Side-chain swaps in a minibinder against a cyanobacterial HTH cro/C1-type protein

The target is an HTH cro/C1-type domain-containing protein from Cyanobacteriota.

Target sequence: MGKAGQALKQVLEEYGISQYSLSVAMDVERNNVHRWVNEKRDPTAETVVEIVRALKKLNPEASKAFVQIYLGDEQ

Starting sequence of the 92-residue minibinder: MSIKEILKKAEKKAEKALKKIKALIKLAKKKGAPKSELKALEEGERMLEKALEYFEYANENGSDEEEYYEALLAFVASWALVRNLWKKILSQ

Modelled complex:
């Protein structure tokens, strides 16, 4: 699971946002969201930005949480 | 946490990364690193410098959440690219 996928999975669960809702907000197929949360490789930088934009539309707090997790390290 | 606080933490991360990239570029030039490696490091430096310009603008002029979000998005894009460059370089 990539860093962006990890952050996305956690945020969707924490904020009760379905993979379907996110896919609609991003105008992508639901299967793409499933891949991002489960695959080892991160999506492109452009896709990460679009995820943040979509989360902001759905729930600004979820968007902020995603960025905190994505940018956060153990240090 | 507010978007401004998140942005401030991101700014510190960018400053630290920029110092590290500058040191790596200096070392790479001394050792005669391949052109492709040096170009990648310099691209990362440019991306981080641009991100810091956006942070400075947002901190000095931004008074609404949208301006802070745009600066954060620019940093997220830069960070994703720098992370890939870092991983590639350090794996050698």
């Amino acid at each position: 699971m990539g860093k962006a996928g990890q952050a996305l999975k956690q945020v969707l669960e924490e904020y009760g946002i379905s993979q379907y809702s996110l896919s609609v907000a991003m105008d992508v197929e639901r299967n793409n969201v499933h891949r991002w949360v489960n695959e080892k490789r991160d999506p492109t930088a452009e896709t990460v930005v679009e995820i943040v934009r979509a989360l902001k539309k759905l729930n600004p707090e979820a968007s902020k949480a995603f960025v905190q997790i994505y940018l956060g390290d153990e240090q | 946490m507010s978007i401004k606080e998140i942005l401030k933490k991101a700014e510190k991360k960018a400053e630290k990364a920029l110092k590290k990239i500058k040191a790596l570029i200096k070392l790479a030039k001394k050792k005669g690193a391949p052109k492709s490696e040096l170009k990648a490091l310099e691209e990362g430096e440019r991306m981080l410098e641009k991100a810091l310009e956006y942070f400075e603008y947002a901190n000095e002029n931004g008074s609404d959440e949208e301006e802070y979000y745009e600066a954060l998005l620019a940093f997220v894009a830069s960070w994703a690219l720098v992370r890939n460059l870092w991983k590639k370089i350090l794996s050698q």

All structures and binding effects described here are computed rather than measured, and would need to be confirmed by experiment.

1. The swap A77G, in helix 3 of the binder, is predicted to strengthen binding. Alanine only grazes target A45 and V49, and glycine does the same, so the contacts do not explain the gain. Glycine usually costs helix stability, but losing the methyl group may let this helix settle more comfortably against the target. The variant becomes the parent sequence, the best design so far, on which the next round builds.

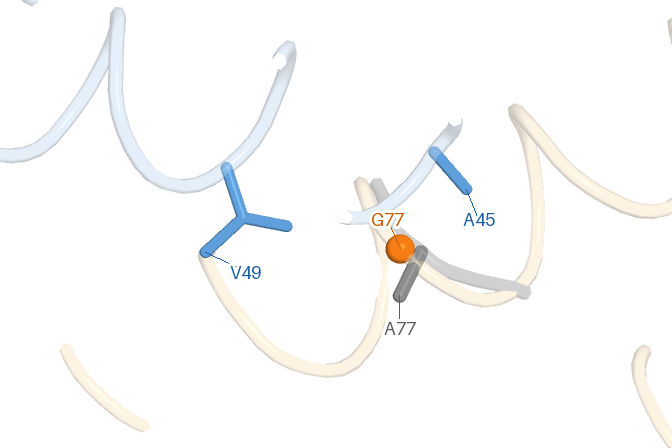
Binder swap A77G beside target A45 and V49, with the old side chain in gray, the new one in orange and target residues in blue. Throughout, dashed lines are the polar contacts of just the one model drawn; the text goes by what most predictions agree on, which may be fewer bonds.

2. Y69D, also in helix 3, is predicted to be severely damaging. In the parent sequence, the tyrosine lies against target V52 and K56 and forms a hydrogen bond with target S63. With aspartate, the binder cannot be placed reliably on the target. A short, charged side chain probably cannot replace the ring's packing surface or its reach, and Y69 stays.

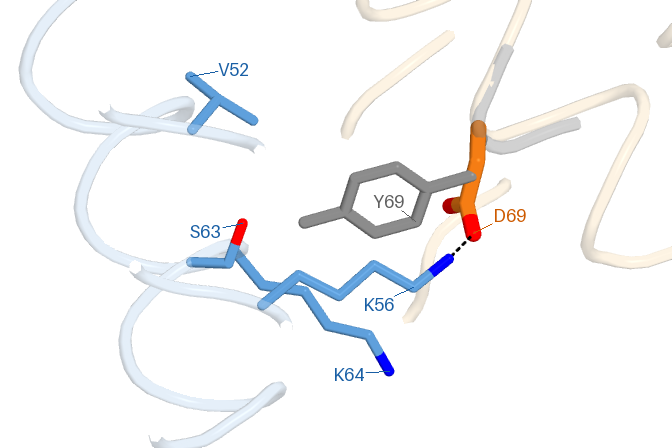
Binder swap Y69D with target V52, K56, S63 and K64.

3. The double variant I6L/W79Y is predicted to bind more tightly. In helix 1, leucine keeps the isoleucine's contacts with target K64 and Q68 and adds V67. In helix 3, tyrosine covers target Y70 and L71 as tryptophan does, while adding a hydrogen bond to target K3. Nearby, binder A80 meets target Y70 and binder N84 gains a hydrogen bond to the backbone of target P43, although binder R83 now sits close to the like charge of target K3. Either swap could account for the benefit, and both are carried forward.

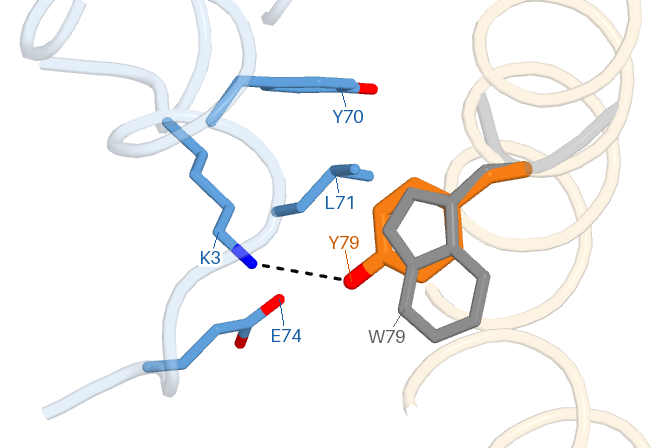
Binder swap W79Y with target K3, Y70, L71 and E74.

4. N84D, toward the end of helix 3, is predicted to weaken binding. The hydrogen bond to the backbone of target P43 disappears, leaving aspartate to brush target T44 and A45, and binder A80 loses contact with target V48 and Y70. The likely reason is that the asparagine amide can donate a hydrogen bond to a backbone carbonyl, whereas a carboxylate cannot. The parent sequence is retained.

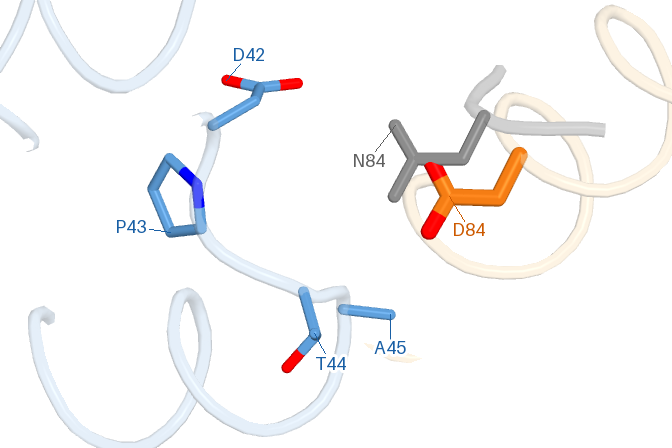
Binder swap N84D near target D42, P43, T44 and A45.

5. In helix 1, L6K is predicted to be tolerated, with little net change. Leucine's packing against target K64, V67 and Q68 gives way to a salt bridge with target E61 and a close approach to the positive target K64. Binder I3 also leaves target K64, and binder K13 loses its hydrogen bond to the backbone of target L71. The new ion pair may offset these losses, but the swap is not adopted.

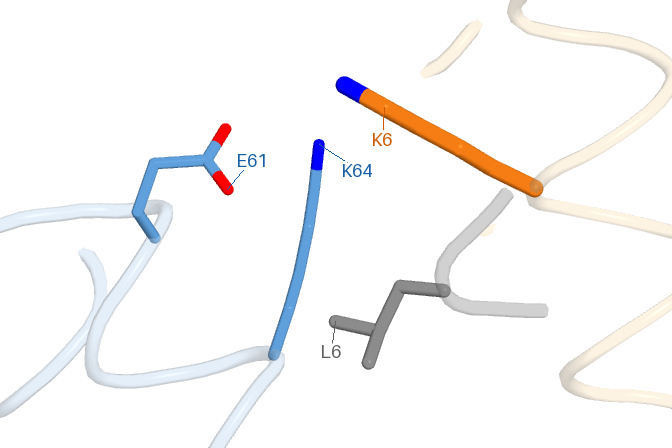
Binder swap L6K with target E61 and K64, the old binder overlaid on the new pose.

6. Together, Y79W/L81V are predicted to destabilize the complex. The restored tryptophan rests on target Y70, L71 and Q75 but lacks tyrosine's hydrogen bond to target K3. Binder position 81 only skims target A45 with either side chain. Binder A80 loses its packing with target V48 and Y70, while the like charges of binder R83 and target K3 move apart. The result fits a preference for tyrosine at 79, though a cost from L81V cannot be excluded. Neither swap is kept.

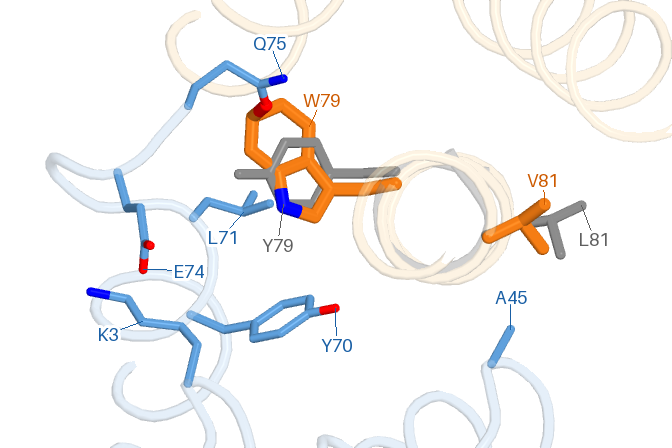
Binder swaps Y79W/L81V with target K3, A45, Y70, L71, E74 and Q75.

7. V76A is predicted to be very harmful. This helix 3 valine sits against target V67 and Y70, and the alanine variant yields no dependable model of the complex. Removing two methyl groups probably leaves a gap in the hydrophobic center of the interface. V76 remains.

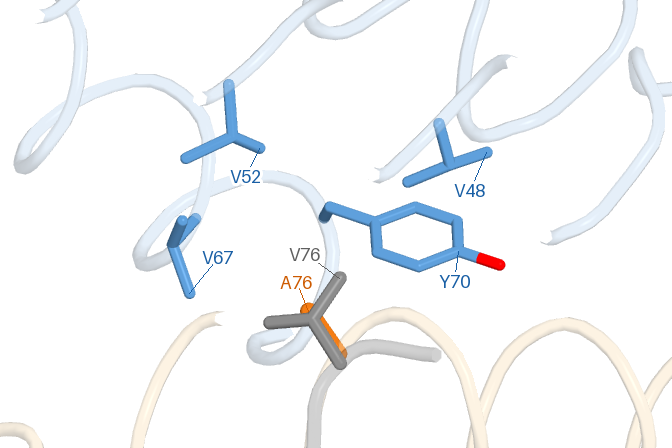
Binder swap V76A among target V48, V52, V67 and Y70.

8. The swap K87R is predicted to be harmless but no improvement. Lysine, late in helix 3, forms a salt bridge with target E74, whereas arginine keeps the positive charge but finds no lasting partner. That ion pair therefore seems to contribute little, and the parent sequence is unchanged.

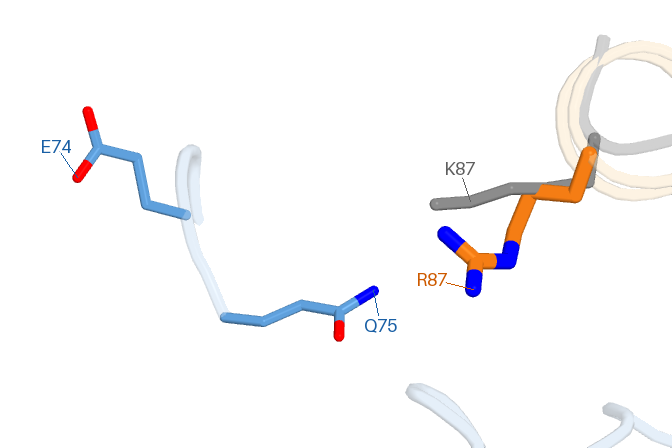
Binder swap K87R near target E74 and Q75.

9. Y69D/W79F would describe this variant's two positions relative to the start; made on the parent sequence, the swaps are Y69D/Y79F, and they are predicted to weaken binding sharply. Beforehand, binder Y69 contacts target K56 and S63, and binder Y79 contacts target K3, Y70 and L71. Afterward, no trustworthy binding arrangement emerges. Since Y69D alone has a similar effect in round 2, it probably suffices here, and the cost of removing the hydroxyl at 79 remains unknown. Both tyrosines stay.

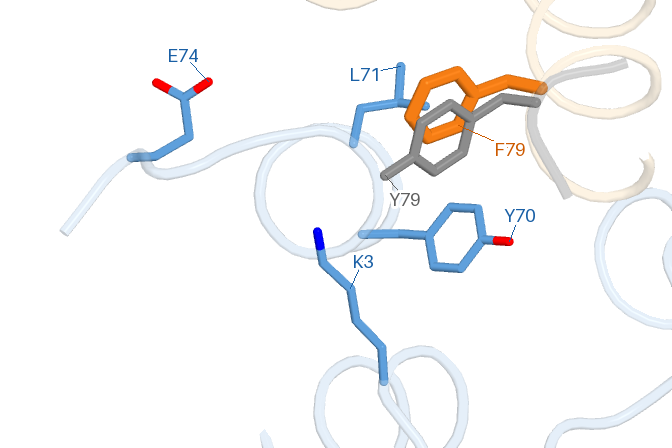
Binder swap Y79F with target K3, Y70, L71 and E74.

10. With N84V, the design is predicted to bind more weakly. The valine side chain cannot hydrogen bond to the backbone of target P43 and makes no persistent contact. Binder Y79 also loses its hydrogen bond to target K3, binder A80 its packing with target Y70, and binder R83 its salt bridge to target D42. Asparagine may thus help seat this whole stretch of helix 3, and it is kept.

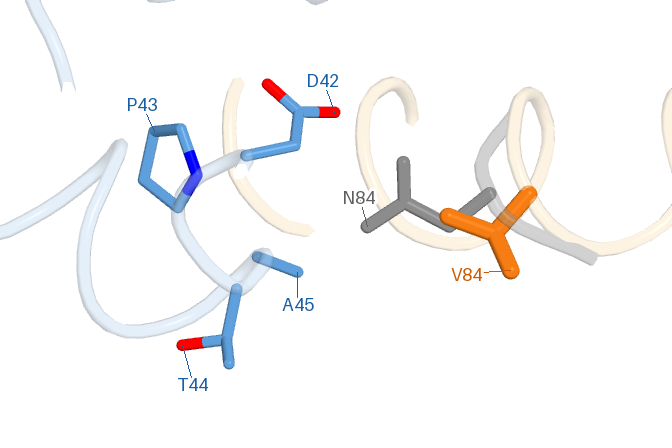
Binder swap N84V near target D42, P43, T44 and A45.

11. K9F, in helix 1, is predicted to stabilize the complex greatly. Lysine hardly reaches target Q68, whereas phenylalanine lies against both Q68 and L71. The ring probably extends the hydrophobic cover over target L71, which binder helix 3 already contacts. This appears to outweigh the loss of binder K13's hydrogen bond to the backbone of the same leucine. F9 enters the parent sequence.

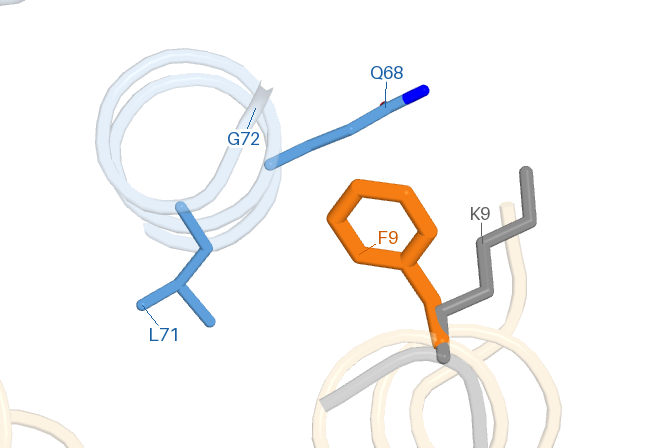
Binder swap K9F with target Q68, L71 and G72.

12. N84Y is predicted to be harmful. Tyrosine gives up the hydrogen bond to the backbone of target P43 and finds no stable contact in its place. Binder A80 separates from target V48 and Y70, and the salt bridge from binder K16 to target D73 is lost. Acidic, branched and aromatic replacements all fall short, which suggests that this site calls for a compact hydrogen bond donor. The swap is discarded.

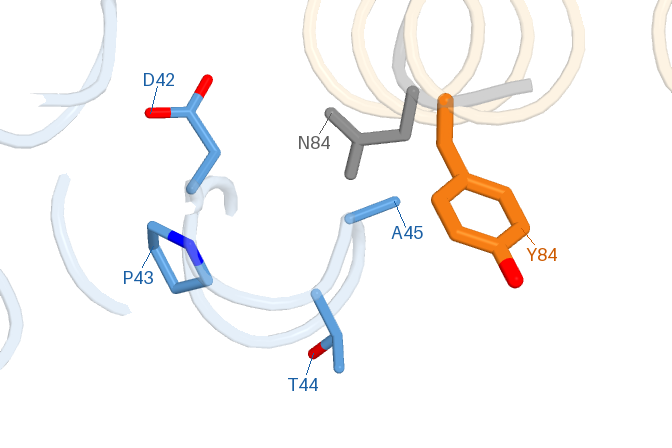
Binder swap N84Y near target D42, P43, T44 and A45.

13. For E5D, predicted binding is essentially unchanged. Neither acid at this helix 1 position engages the target consistently, so shortening the side chain while preserving its charge plausibly matters little. The parent sequence keeps E5.

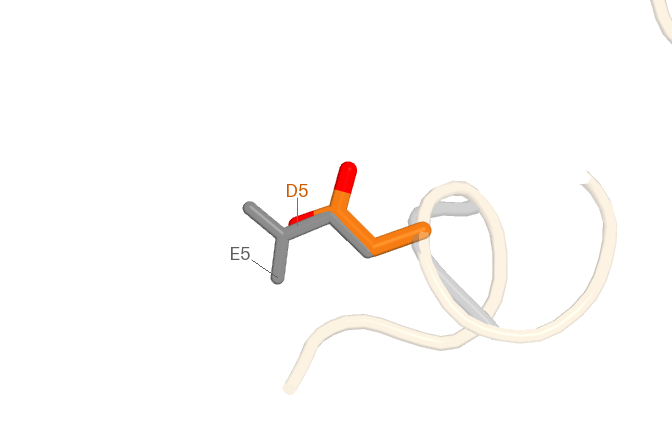
Binder swap E5D, with no target residue close enough to be drawn.

14. R83Q, in helix 3, is predicted to be damaging. Arginine lies against target K3 despite their like charges and forms salt bridges with target D42 and E74, while neutral glutamine only grazes E74. Binder A80 loses target Y70 and binder N84 loses its bond to target P43, although binder K13 gains a contact with target G72. Pairing with the acids seems to be worth more than any repulsion from the lysine, and R83 stays.

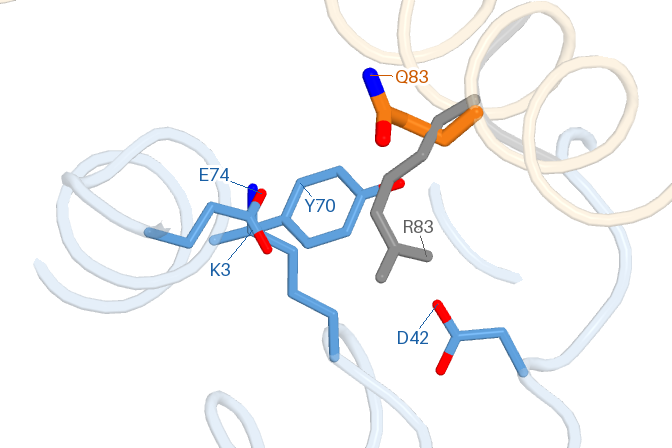
Binder swap R83Q with target K3, D42, Y70 and E74.

15. The M1Y/F9M variant is predicted to bind more weakly. At the binder's N terminus, tyrosine preserves the main-chain hydrogen bond to target K64 and the contact with target Q68, and methionine at 9 still touches target Q68 and L71. The differences lie nearby, where binder I3, L6 and K13 lose packing with target K64, V67 and L71, respectively. K13 regains its hydrogen bond to the L71 backbone but approaches the positive target K3. Flexible methionine may support helix 1 less well than a ring, though the effects of the two swaps cannot be separated. Neither is carried forward.

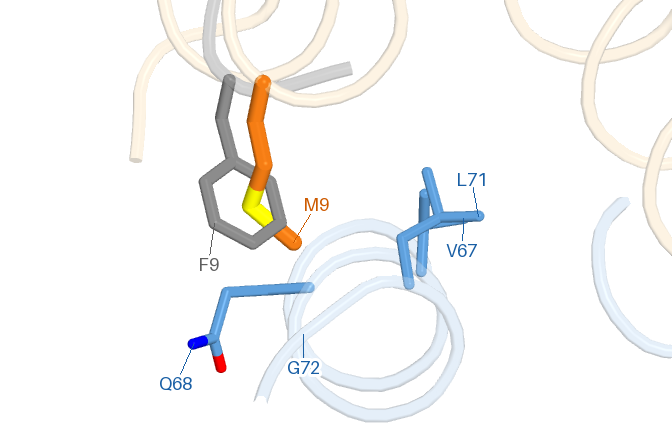
Binder swap F9M with target V67, Q68, L71 and G72.

16. V76Y is predicted to destabilize the complex severely. Valine fits against target V67 and Y70, but with tyrosine the binder's placement becomes uncertain. Taken with round 7, this suggests a snug site that alanine underfills and tyrosine overcrowds. Valine is again retained.

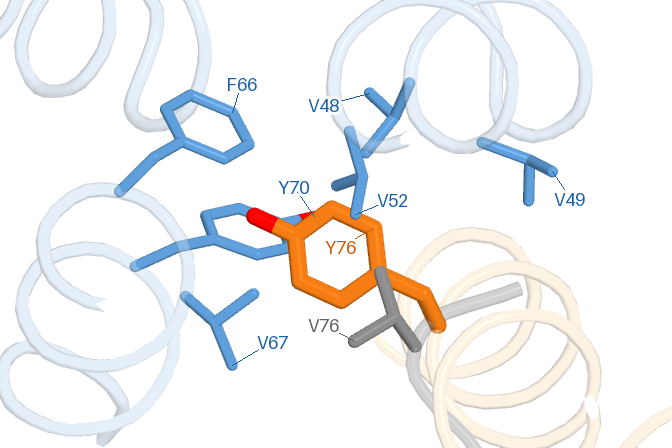
Binder swap V76Y among target V48, V49, V52, F66, V67 and Y70.

17. F55L, in helix 2, is predicted to be advantageous. Neither residue makes sustained contact with the target, so the interface offers no direct explanation. An effect on packing among the binder's own helices is possible. The swap is accepted.

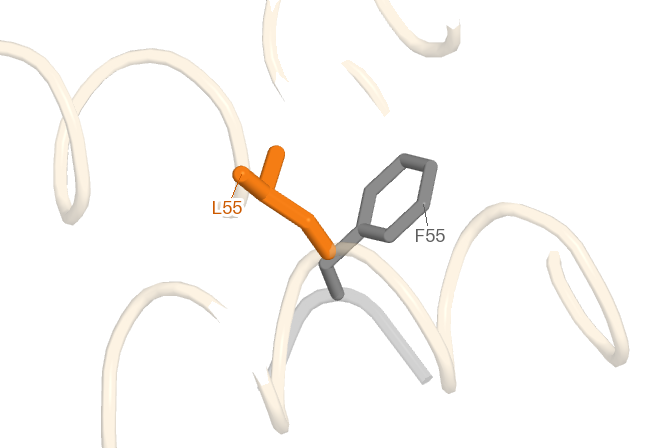
Binder swap F55L, with no target residue near enough to be shown.

The best design overall is the round 17 variant, which carries I6L/K9F/F55L/A77G/W79Y. It is predicted to bind far more tightly than the starting design, and its interface is modelled with confidence.

Final sequence: MSIKELLKFAEKKAEKALKKIKALIKLAKKKGAPKSELKALEEGERMLEKALEYLEYANENGSDEEEYYEALLAFVGSYALVRNLWKKILSQ

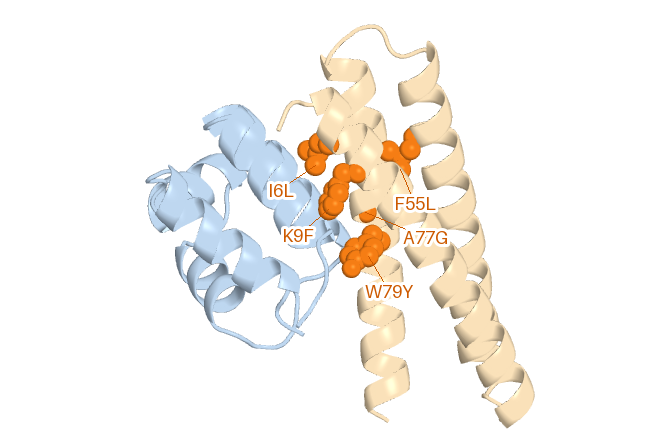
The whole final complex, with the target in pale blue, the binder in pale orange and side chains that differ from the start as orange spheres.

The predictions favor a binder that covers target V67, Y70 and L71 with well-fitted hydrophobic side chains from helices 1 and 3. On the binder, this means a residue of valine's size at 76, phenylalanine at 9 and an aromatic ring at 79, where tyrosine also reaches target K3. Binder Y69 and L73 extend the packing toward target V52, R53 and K56. Small residues appear to suit the surface around target A45, with glycine preferred to alanine at binder position 77 and binder A80 losing contacts in several less favorable variants.

At the polar edge, the predictions favor arginine at binder position 83, to pair with target D42 and E74, and asparagine at 84, to donate a hydrogen bond to the backbone of target P43. Binder positions 5, 6 and 87 tolerate the swaps tried, and leucine is preferred to phenylalanine at 55, away from the interface. The changes to avoid are shrinking or greatly enlarging V76, placing aspartate at 69, removing the charge at 83 and giving up the amide at 84.